User: Which surface of the thiosulfate sulfurtransferase GlpE does this nanobody cover?

Target: METFTEITPEQAFELVENEGGTLCDIRDARRYAYSHAQEAFHLTNESYGHLLDEVDYDEPLIIMCYHGVSSRNTAQFLVEQGFEQVYSVKGGFDGWVHAGLPIETAY

Starting binder: QVQLQESGGGLVQAGGSLRLSCAASGSSINKYDFDWDRQAPGKQRELVATIFDNGRTMYADSVKGRFTISRDNAKNTVYLQMNSLKPEDTAVYYCNAFTDDIEDEPLEYWGQGTQVTVSS

Backbone model:
């Protein structure tokens, strides 16, 4: 696969719940801690190695930012690293909340 | 390059109100989301309210119903209306602009803060 797929927040939720997808939030730590999508892994330069240890290249990876713009770049990077099913969430976390999907706070 | 200047802080009695302003210069705020954060002495900075570029808002539970964040893109300014103030609202309040929607720009900018002191 040479590129990622853009999906809606609802489609991202279905991948996580039903297809073993890993939802990655690339927003800064403060905003992630305040509120994030349920079960979202906080993907940073520091946590990337942990992601590589936990997720096989054939498992779905779903990338979320604030508005769905910068997540496309991260998604493309992951495709180039060999991940086979990479998605970017349209509308980012803002869109996730607007869709009424589950959220949690880490503090 | 965006610069942020907060104003409107001061000393107020419990139950009173203040309105904070965050004036932006250097660029339009249209594509930026904004936070107000606060930091009380000896505590970590906490997020108080967010307004997205589309006008949607989120609030910390501790201020919900009392504080209102708003934006006026024409005036390049973001506001925090703080009502029913309590001594525990005492803090330095910071304005923060952020986005993931602009190429070749920093993702975020901070103001220098404005002090709010609520006396009992």
């Amino acid at each position: 696969m040479e590129t990622f797929t853009e999906i809606t927040p609802e489609q991202a939720f279905e991948l996580v719940e039903n297809e073993g997808g890993t939802l990655c939030d690339i927003r800064d730590a403060r905003r992630y801690a305040y509120s994030h999508a349920q079960e979202a892994f906080h993907l940073t330069n520091e946590s990337y190695g942990h992601l590589l240890d936990e997720v096989d290249y054939d498992e779905p990876l779903i990338i979320m930012c604030y508005h769905g713009v910068s997540s496309r770049n991260t998604a493309q990077f992951l495709v180039e690293q060999g991940f086979e099913q990479v998605y970017s969430v349209k509308g980012g976390f803002d869109g996730w909340v607007h869709a009424g999907l589950p959220i949690e706070t880490a503090y | 390059q965006v610069q942020l200047q907060e104003s409107g802080g001061g000393l107020v009695q419990a139950g009173g109100s203040l309105r904070l302003s965050c004036a932006a210069s250097g660029s339009s705020i249209n594509k930026y989301d904004f936070d107000w954060d606060r930091q009380a002495p000896g505590k970590q900075r906490e997020l108080v309210a967010t307004i997205f570029d589309n006008g949607r808002t989120m609030y910390a539970d501790s201020v919900k119903g009392r504080f209102t964040i708003s934006r006026d893109n024409a005036k390049n300014t973001v506001y925090l209306q703080m009502n029913s103030l309590k001594p525990e609202d005492t803090a330095v309040y910071y304005c923060n602009a952020f986005t993931d929607d602009i190429e070749d720009e920093p993702l975020e900018y901070w103001g220098q803060g404005t002090q709010v002191t609520v006396s009992s």

Expert: It covers the target's helical residues R30, R31 and Y34, the stretch from C65 to S70, and a helix bearing F93 and D94. All structures and binding effects here are computed, not measured. Numbering runs sequentially along each chain, with no antibody scheme. Mutations are always in the binder, and the residues they contact are the target's.

User: Is F52L, N96S, D100E and E108S better, worse or a tie?

Expert: Worse, by prediction. In CDR3, the short serines give up N96's hydrogen bonds and E108's salt bridges to the target's R30 and R31. The longer E100 still reaches the backbone of Y66 and H67 but loses S70. These polar losses probably outweigh L52's added contact with Y66.

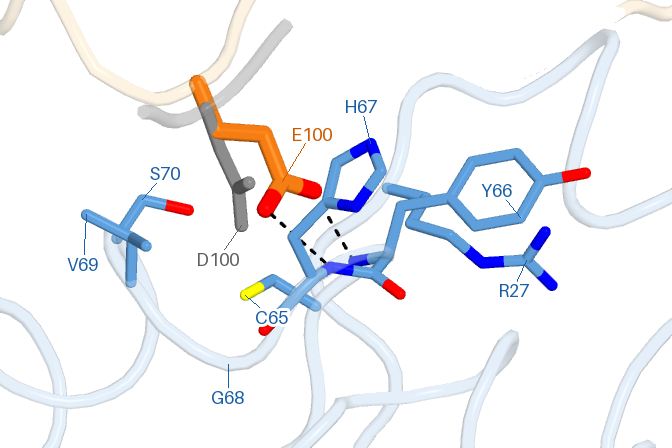
D100E beside target C65 to S70, with the old side chain gray, the new one orange and target residues blue. Dashes in these pictures mark polar contacts in a single prediction; some don't hold up in repeat predictions, and the text doesn't count them.

User: What happens to affinity with F52W, R56F, F98D and E108A?

Expert: Predicted affinity falls sharply, and no reliable pose emerges. The mutations remove R56's salt bridge to D94 and E108's to R30 and R31, and put a charge where F98 rests on R31 and Y66. Any of these could be responsible.

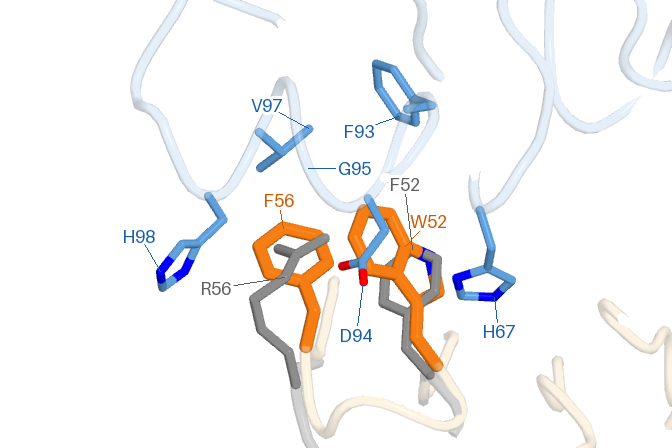
F52W and R56F laid onto the earlier pose, near target H67, D94 and V97.

User: How does a candidate with D53R and T99I compare with the parent sequence?

Expert: It is predicted to bind much worse. R53 in CDR2 trades an unfavorable closeness to the acidic D94 for contact with H67, while position 99 has no stable contact either way. D100 stops packing against S70, but the contacts hardly explain so large a drop.

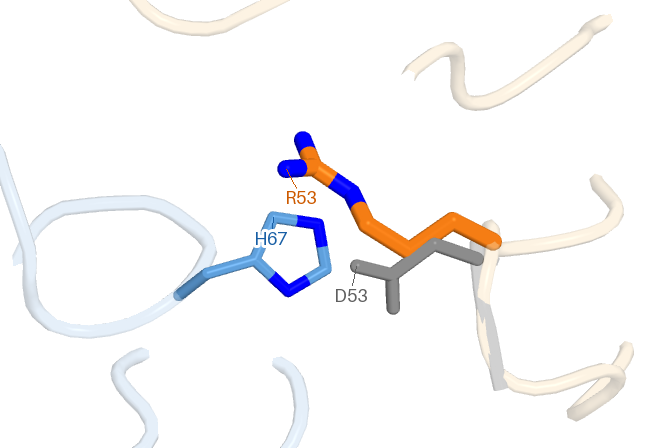
D53R beside target H67.

User: Would N54S with I102A be an upgrade?

Expert: No, a predicted downgrade. N54 hydrogen-bonds to D94, which S54 only grazes here. A102 gains a backbone hydrogen bond to N73, but nearby D100 loses its bond to the Y66 backbone and D101 leaves V69, suggesting that CDR3 shifts.

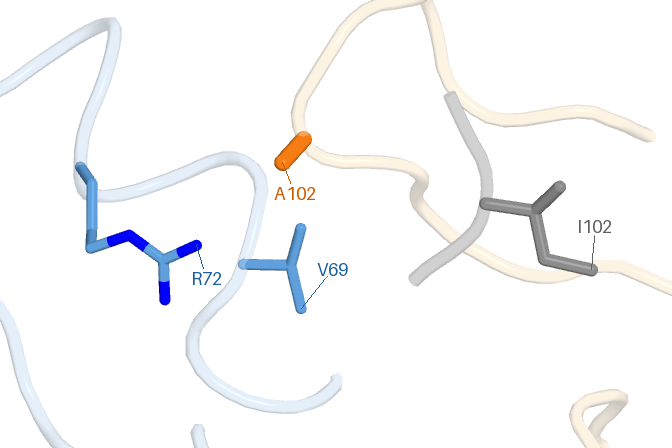
I102A near target V69 and R72, with the old binder laid onto the new pose.

User: How would you tag F52A, D53S, R56F and F98K?

Expert: Far worse in the model, with no convincing placement. Alanine removes the ring lying against H67 and D94, F56 cannot form a salt bridge, and lysine puts a positive charge near R31. Together these may swamp any relief from removing D53's charge.

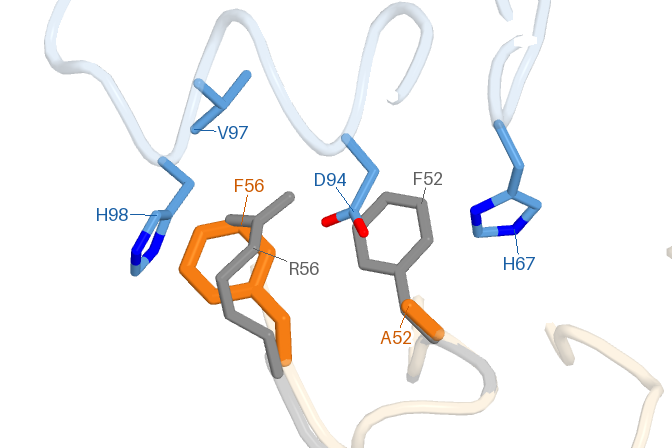
R56F and F52A laid onto the earlier pose, near target H67, D94 and V97.

User: What do D33G and D101E do to affinity?

Expert: Computed affinity drops steeply, and the pose becomes uncertain. Glycine removes the CDR1 side chain that hydrogen-bonds to H67, while glutamate lengthens the one against V69. Their effects cannot be separated.

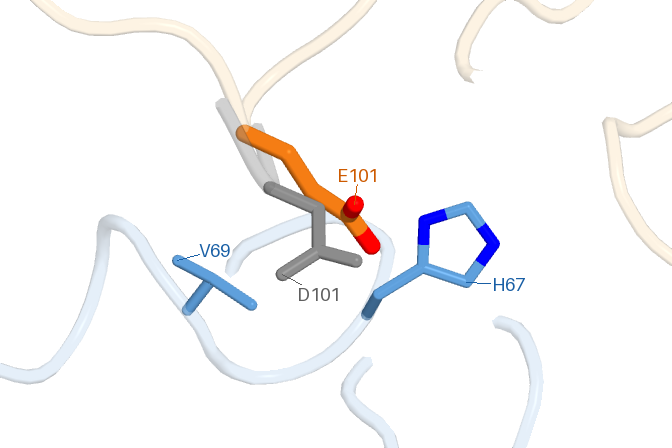
D101E near target H67 and V69.

User: How does N54S, M58I and F98V compare with the parent sequence?

Expert: It is predicted to bind far better and becomes the parent sequence. S54 now holds D94 through both side-chain and backbone hydrogen bonds. Branched I58 trades methionine's contact with F93 for packing and a backbone bond at Y34, and the smaller V98 retains R31 and Y66. F52 gains F93 and V97, although R56 loses its salt bridge. N54S also appears in a losing candidate, so the gain may reflect CDR2 reseating as a whole.

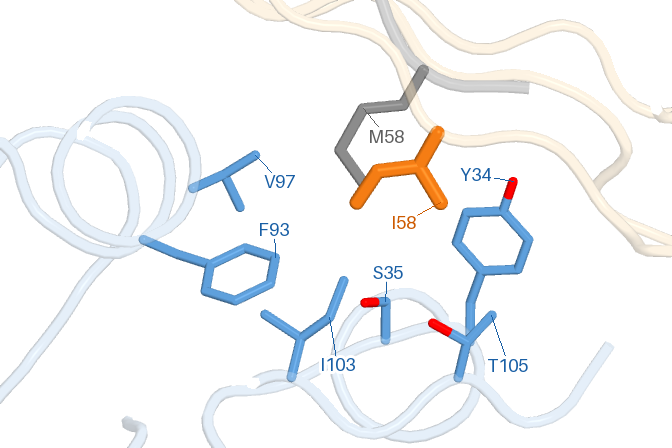
M58I near target Y34, S35 and F93.

User: Would swapping in F52L and I102A be an upgrade?

Expert: No, a large predicted downgrade, without a dependable pose. Leucine replaces a ring that spans F93, D94 and V97. I102 has no lasting contact to lose, though alanine might alter the loop's shape.

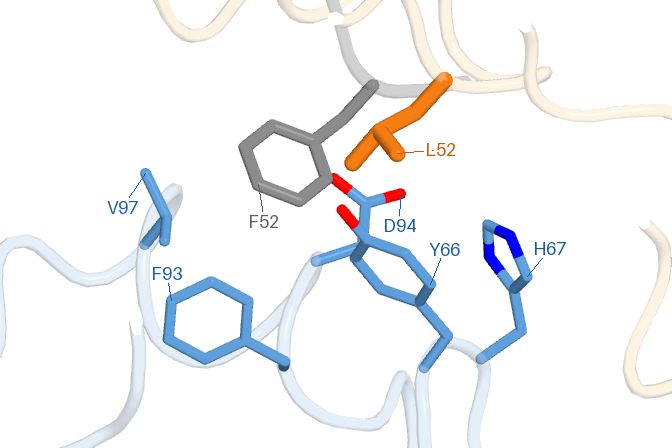
F52L near target F93, D94 and V97.

User: Better, worse or tie for D33T, D53N and D104F?

Expert: Much worse, as modelled, and the binder finds no clear position. Two acids near D94 disappear, which should ease repulsion. However, D33 also hydrogen-bonds to H67, and phenylalanine cannot replace D104's hydrogen bond to N73, so those losses may dominate.

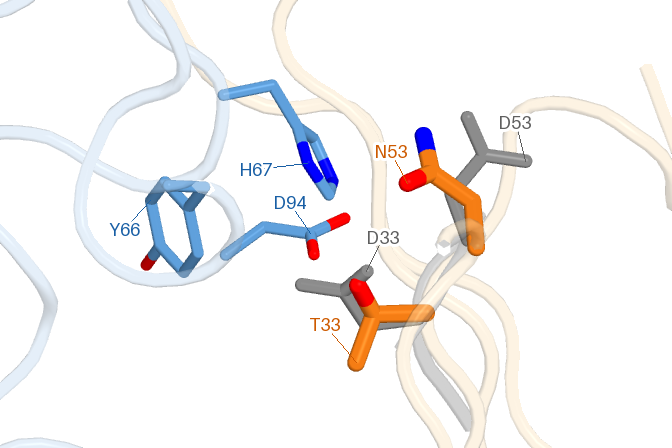
D33T and D53N near target Y66, H67 and D94.

User: Where does affinity go with D33E, E103S and D104N?

Expert: Far down, in the prediction. The longer E33 forms a salt bridge with R31 but abandons H67. N104 loses the hydrogen bond to N73, and S103 drops a marginal contact with S70. The new charge pair apparently fails to compensate.

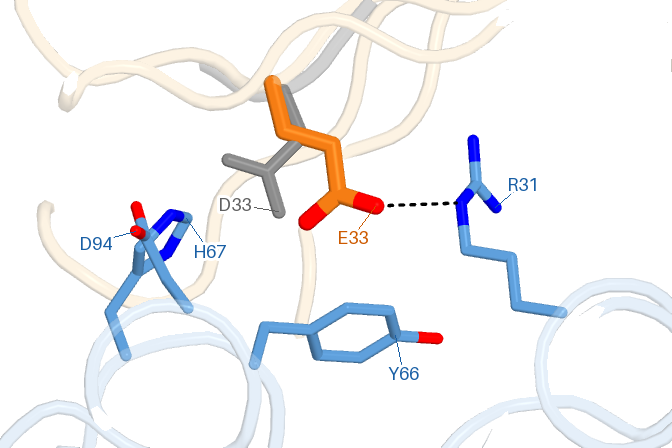
D33E near target R31, H67 and D94.

User: How does F52K with S54R measure up to the parent sequence?

Expert: It is expected to bind far worse, and no trustworthy pose appears. Positive charges near D94 sound attractive, but lysine replaces a ring against the nonpolar F93 and V97, and arginine may crowd the spot where serine bonds to D94.

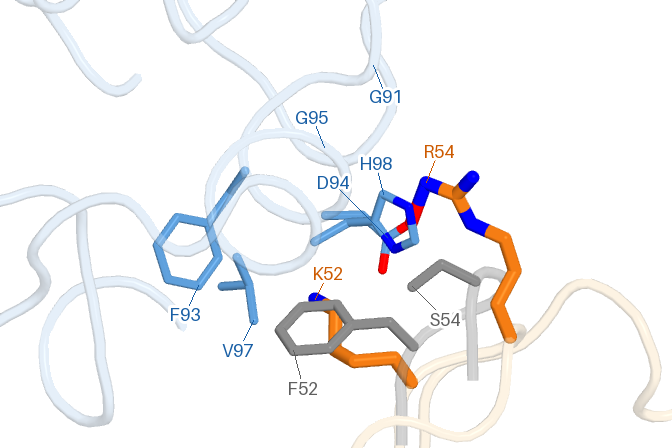
F52K and S54R near target F93, D94, V97 and H98.

User: Are R56I, I58Y, D104Q and E108D an upgrade?

Expert: No, the model makes them a major downgrade. I56 keeps V97 but loses H98, and bulky Y58 leaves Y34 for T105. Q104 loses N73, while D108 forms neither of glutamate's salt bridges to R30 and R31, probably because it is too short.

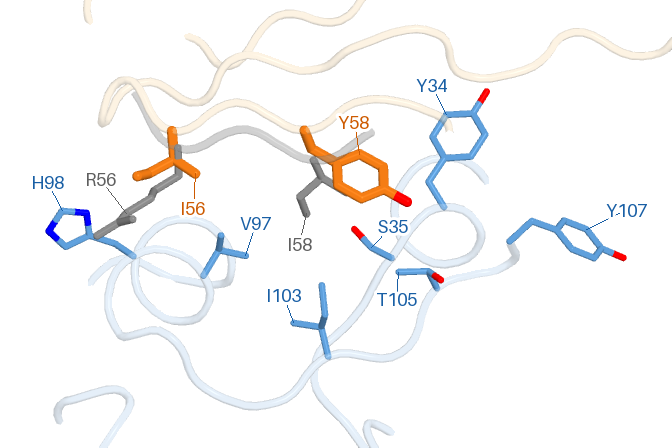
I58Y and R56I near target Y34, V97, H98 and T105.

User: What tag goes on F52L, R56S, E105G and P106Y?

Expert: Better, by prediction, so all four carry forward. L52 keeps D94 and V97 while releasing F93, S56 keeps V97 while releasing H98, and I58 gains S35. Y106 takes over proline's contact with Y66, and G105, itself without a stable contact, may give CDR3 room to adjust. F52L also occurs in losing candidates, so its value may depend on its partners.

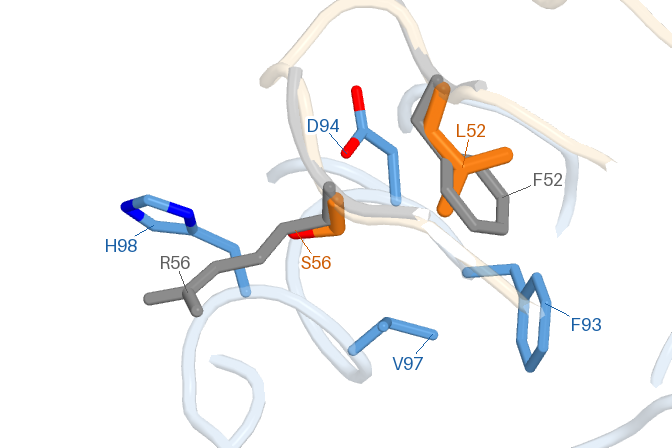
F52L and R56S near target F93, D94, V97 and H98.

User: What happens to affinity with F34V and D53R?

Expert: Predicted affinity rises, making this the parent sequence. R53 again removes an acid near D94 and lies against H67. D100 gains backbone hydrogen bonds from G68 and V69, although D35 and N96 lose their links to R30. The binder's position 34 has no steady target contact, so any effect is presumably indirect. Given its earlier showing with T99I, D53R is no guaranteed gain.

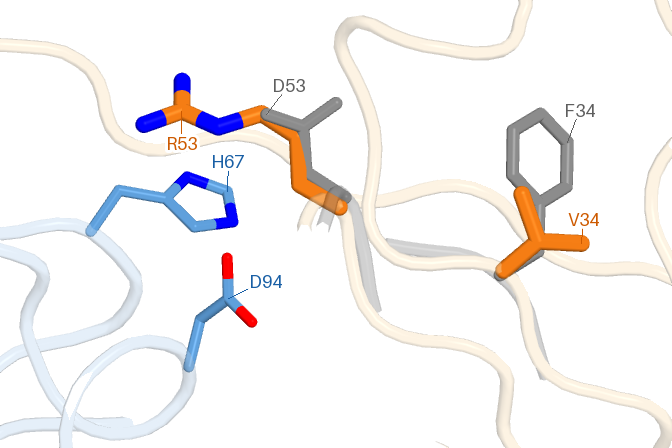
D53R and F34V, with target H67 and D94.

User: How does S56Q with G105L compare?

Expert: It is predicted to bind worse than the parent sequence. Q56 adds contact with H98, but L105 loses the backbone hydrogen bond that G105 now makes to S70, and I102 comes away from V69 and N73. Leucine may disfavor a loop shape that glycine allows.

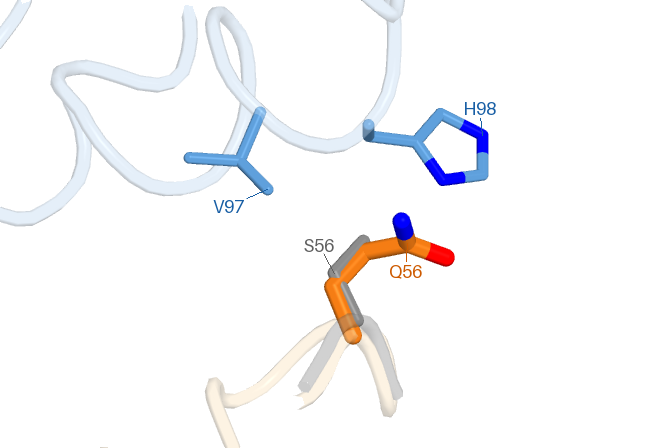
S56Q beside target V97 and H98.

User: Suppose D35W and G105Y go in. An upgrade?

Expert: No, a computed downgrade. In CDR1, W35 packs against R31 and Y34 at the cost of the salt bridge to R31. Y105 loses the bond to S70, as leucine does, and D100 and I102 both loosen their hold on V69. This again suggests that bulk at 105 disturbs CDR3.

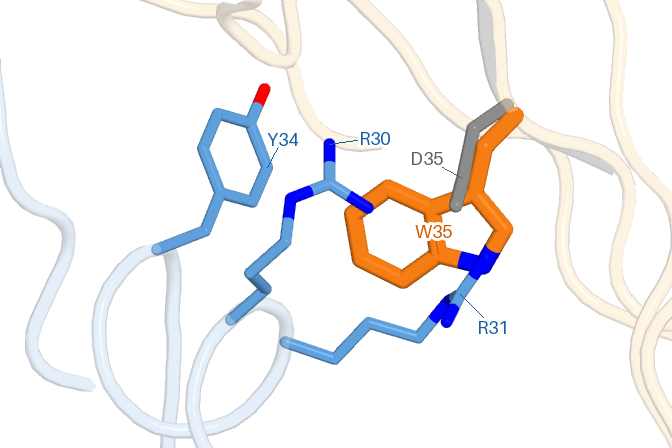
D35W near target R30, R31 and Y34.

User: Better, worse or tie for S54M, Y59R, T99Y and D100S?

Expert: A predicted tie, so the parent sequence stays. S100 gives up aspartate's hydrogen bonds to G68, V69 and S70, though it still bonds to H67. M54 keeps the backbone bond to D94, while R59 and Y99 contribute little directly. New backbone bonds from the binder's V48 and A60 to Y34, and from D61 to A106, may offset the losses.

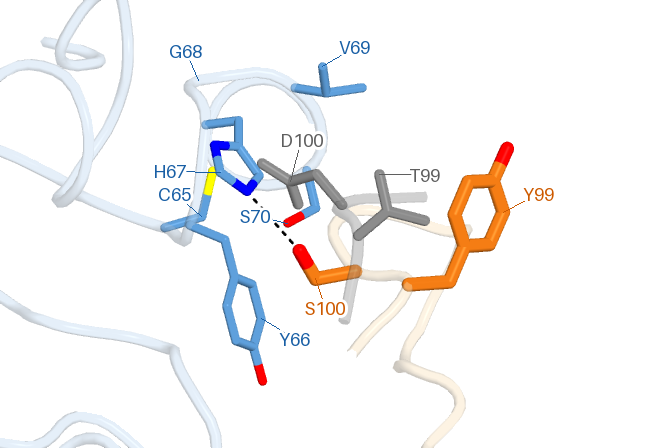
D100S and T99Y near target C65 to S70.

User: What do L52R, S54K and I102L do to affinity?

Expert: Modelled affinity falls a long way. R52 packs against F93, D94 and V97 but sits near the target's R27, where it is likely repelled. K54 loses serine's side-chain bond to D94, and L102 loses N73 and only brushes V69. A new salt bridge from R53 to D94 does not rescue the candidate.

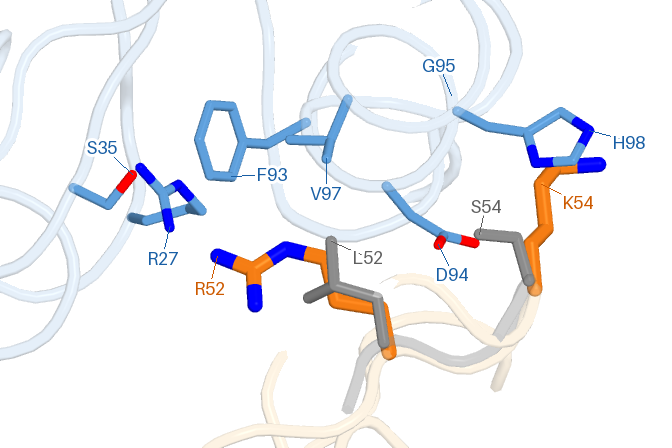
L52R and S54K near target R27, F93, D94 and V97.

User: Which design is best overall, and what does this target want?

Expert: The best carries F34V, F52L, D53R, N54S, R56S, M58I, F98V, E105G and P106Y. It has a confidently modelled interface and is predicted to bind far better than the start.

Final binder: QVQLQESGGGLVQAGGSLRLSCAASGSSINKYDVDWDRQAPGKQRELVATILRSGSTIYADSVKGRFTISRDNAKNTVYLQMNSLKPEDTAVYYCNAVTDDIEDGYLEYWGQGTQVTVSS

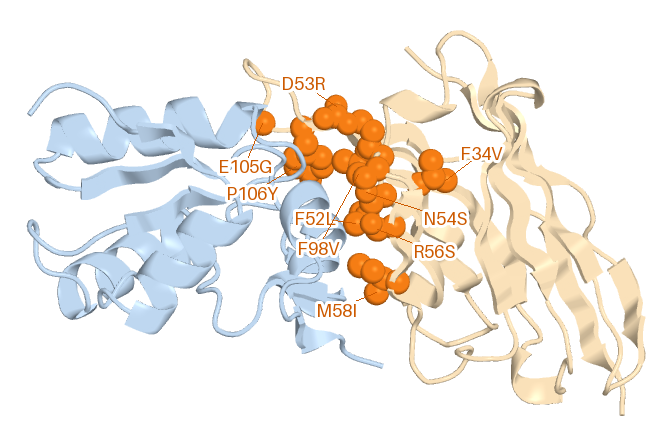
The whole final complex, with the target pale blue, the binder pale orange and side chains that differ from the start as orange spheres.

Because every candidate combines mutations, preferences at single positions are inferences. The predictions favor acids at binder positions 35, 37 and 108 facing the target's R30 and R31, with glutamate's reach at 108. They favor binder D33 against H67, and D100 bonding along the target backbone from H67 to S70, although serine at 100 ties in one combination.

In CDR2, they favor a hydrophobic residue at 52 against V97, a small hydrogen-bonding serine at 54 for D94, and isoleucine at 58 against Y34. In CDR3, they favor valine at 98 and tyrosine at 106 against Y66, isoleucine at 102 against V69 and N73, and glycine at 105 beside S70.

The predictions argue against positive charges at 52 and 54, charged residues at 98, bulky replacements for G105, and giving up the binder's hold on H67 or the target's arginine pair.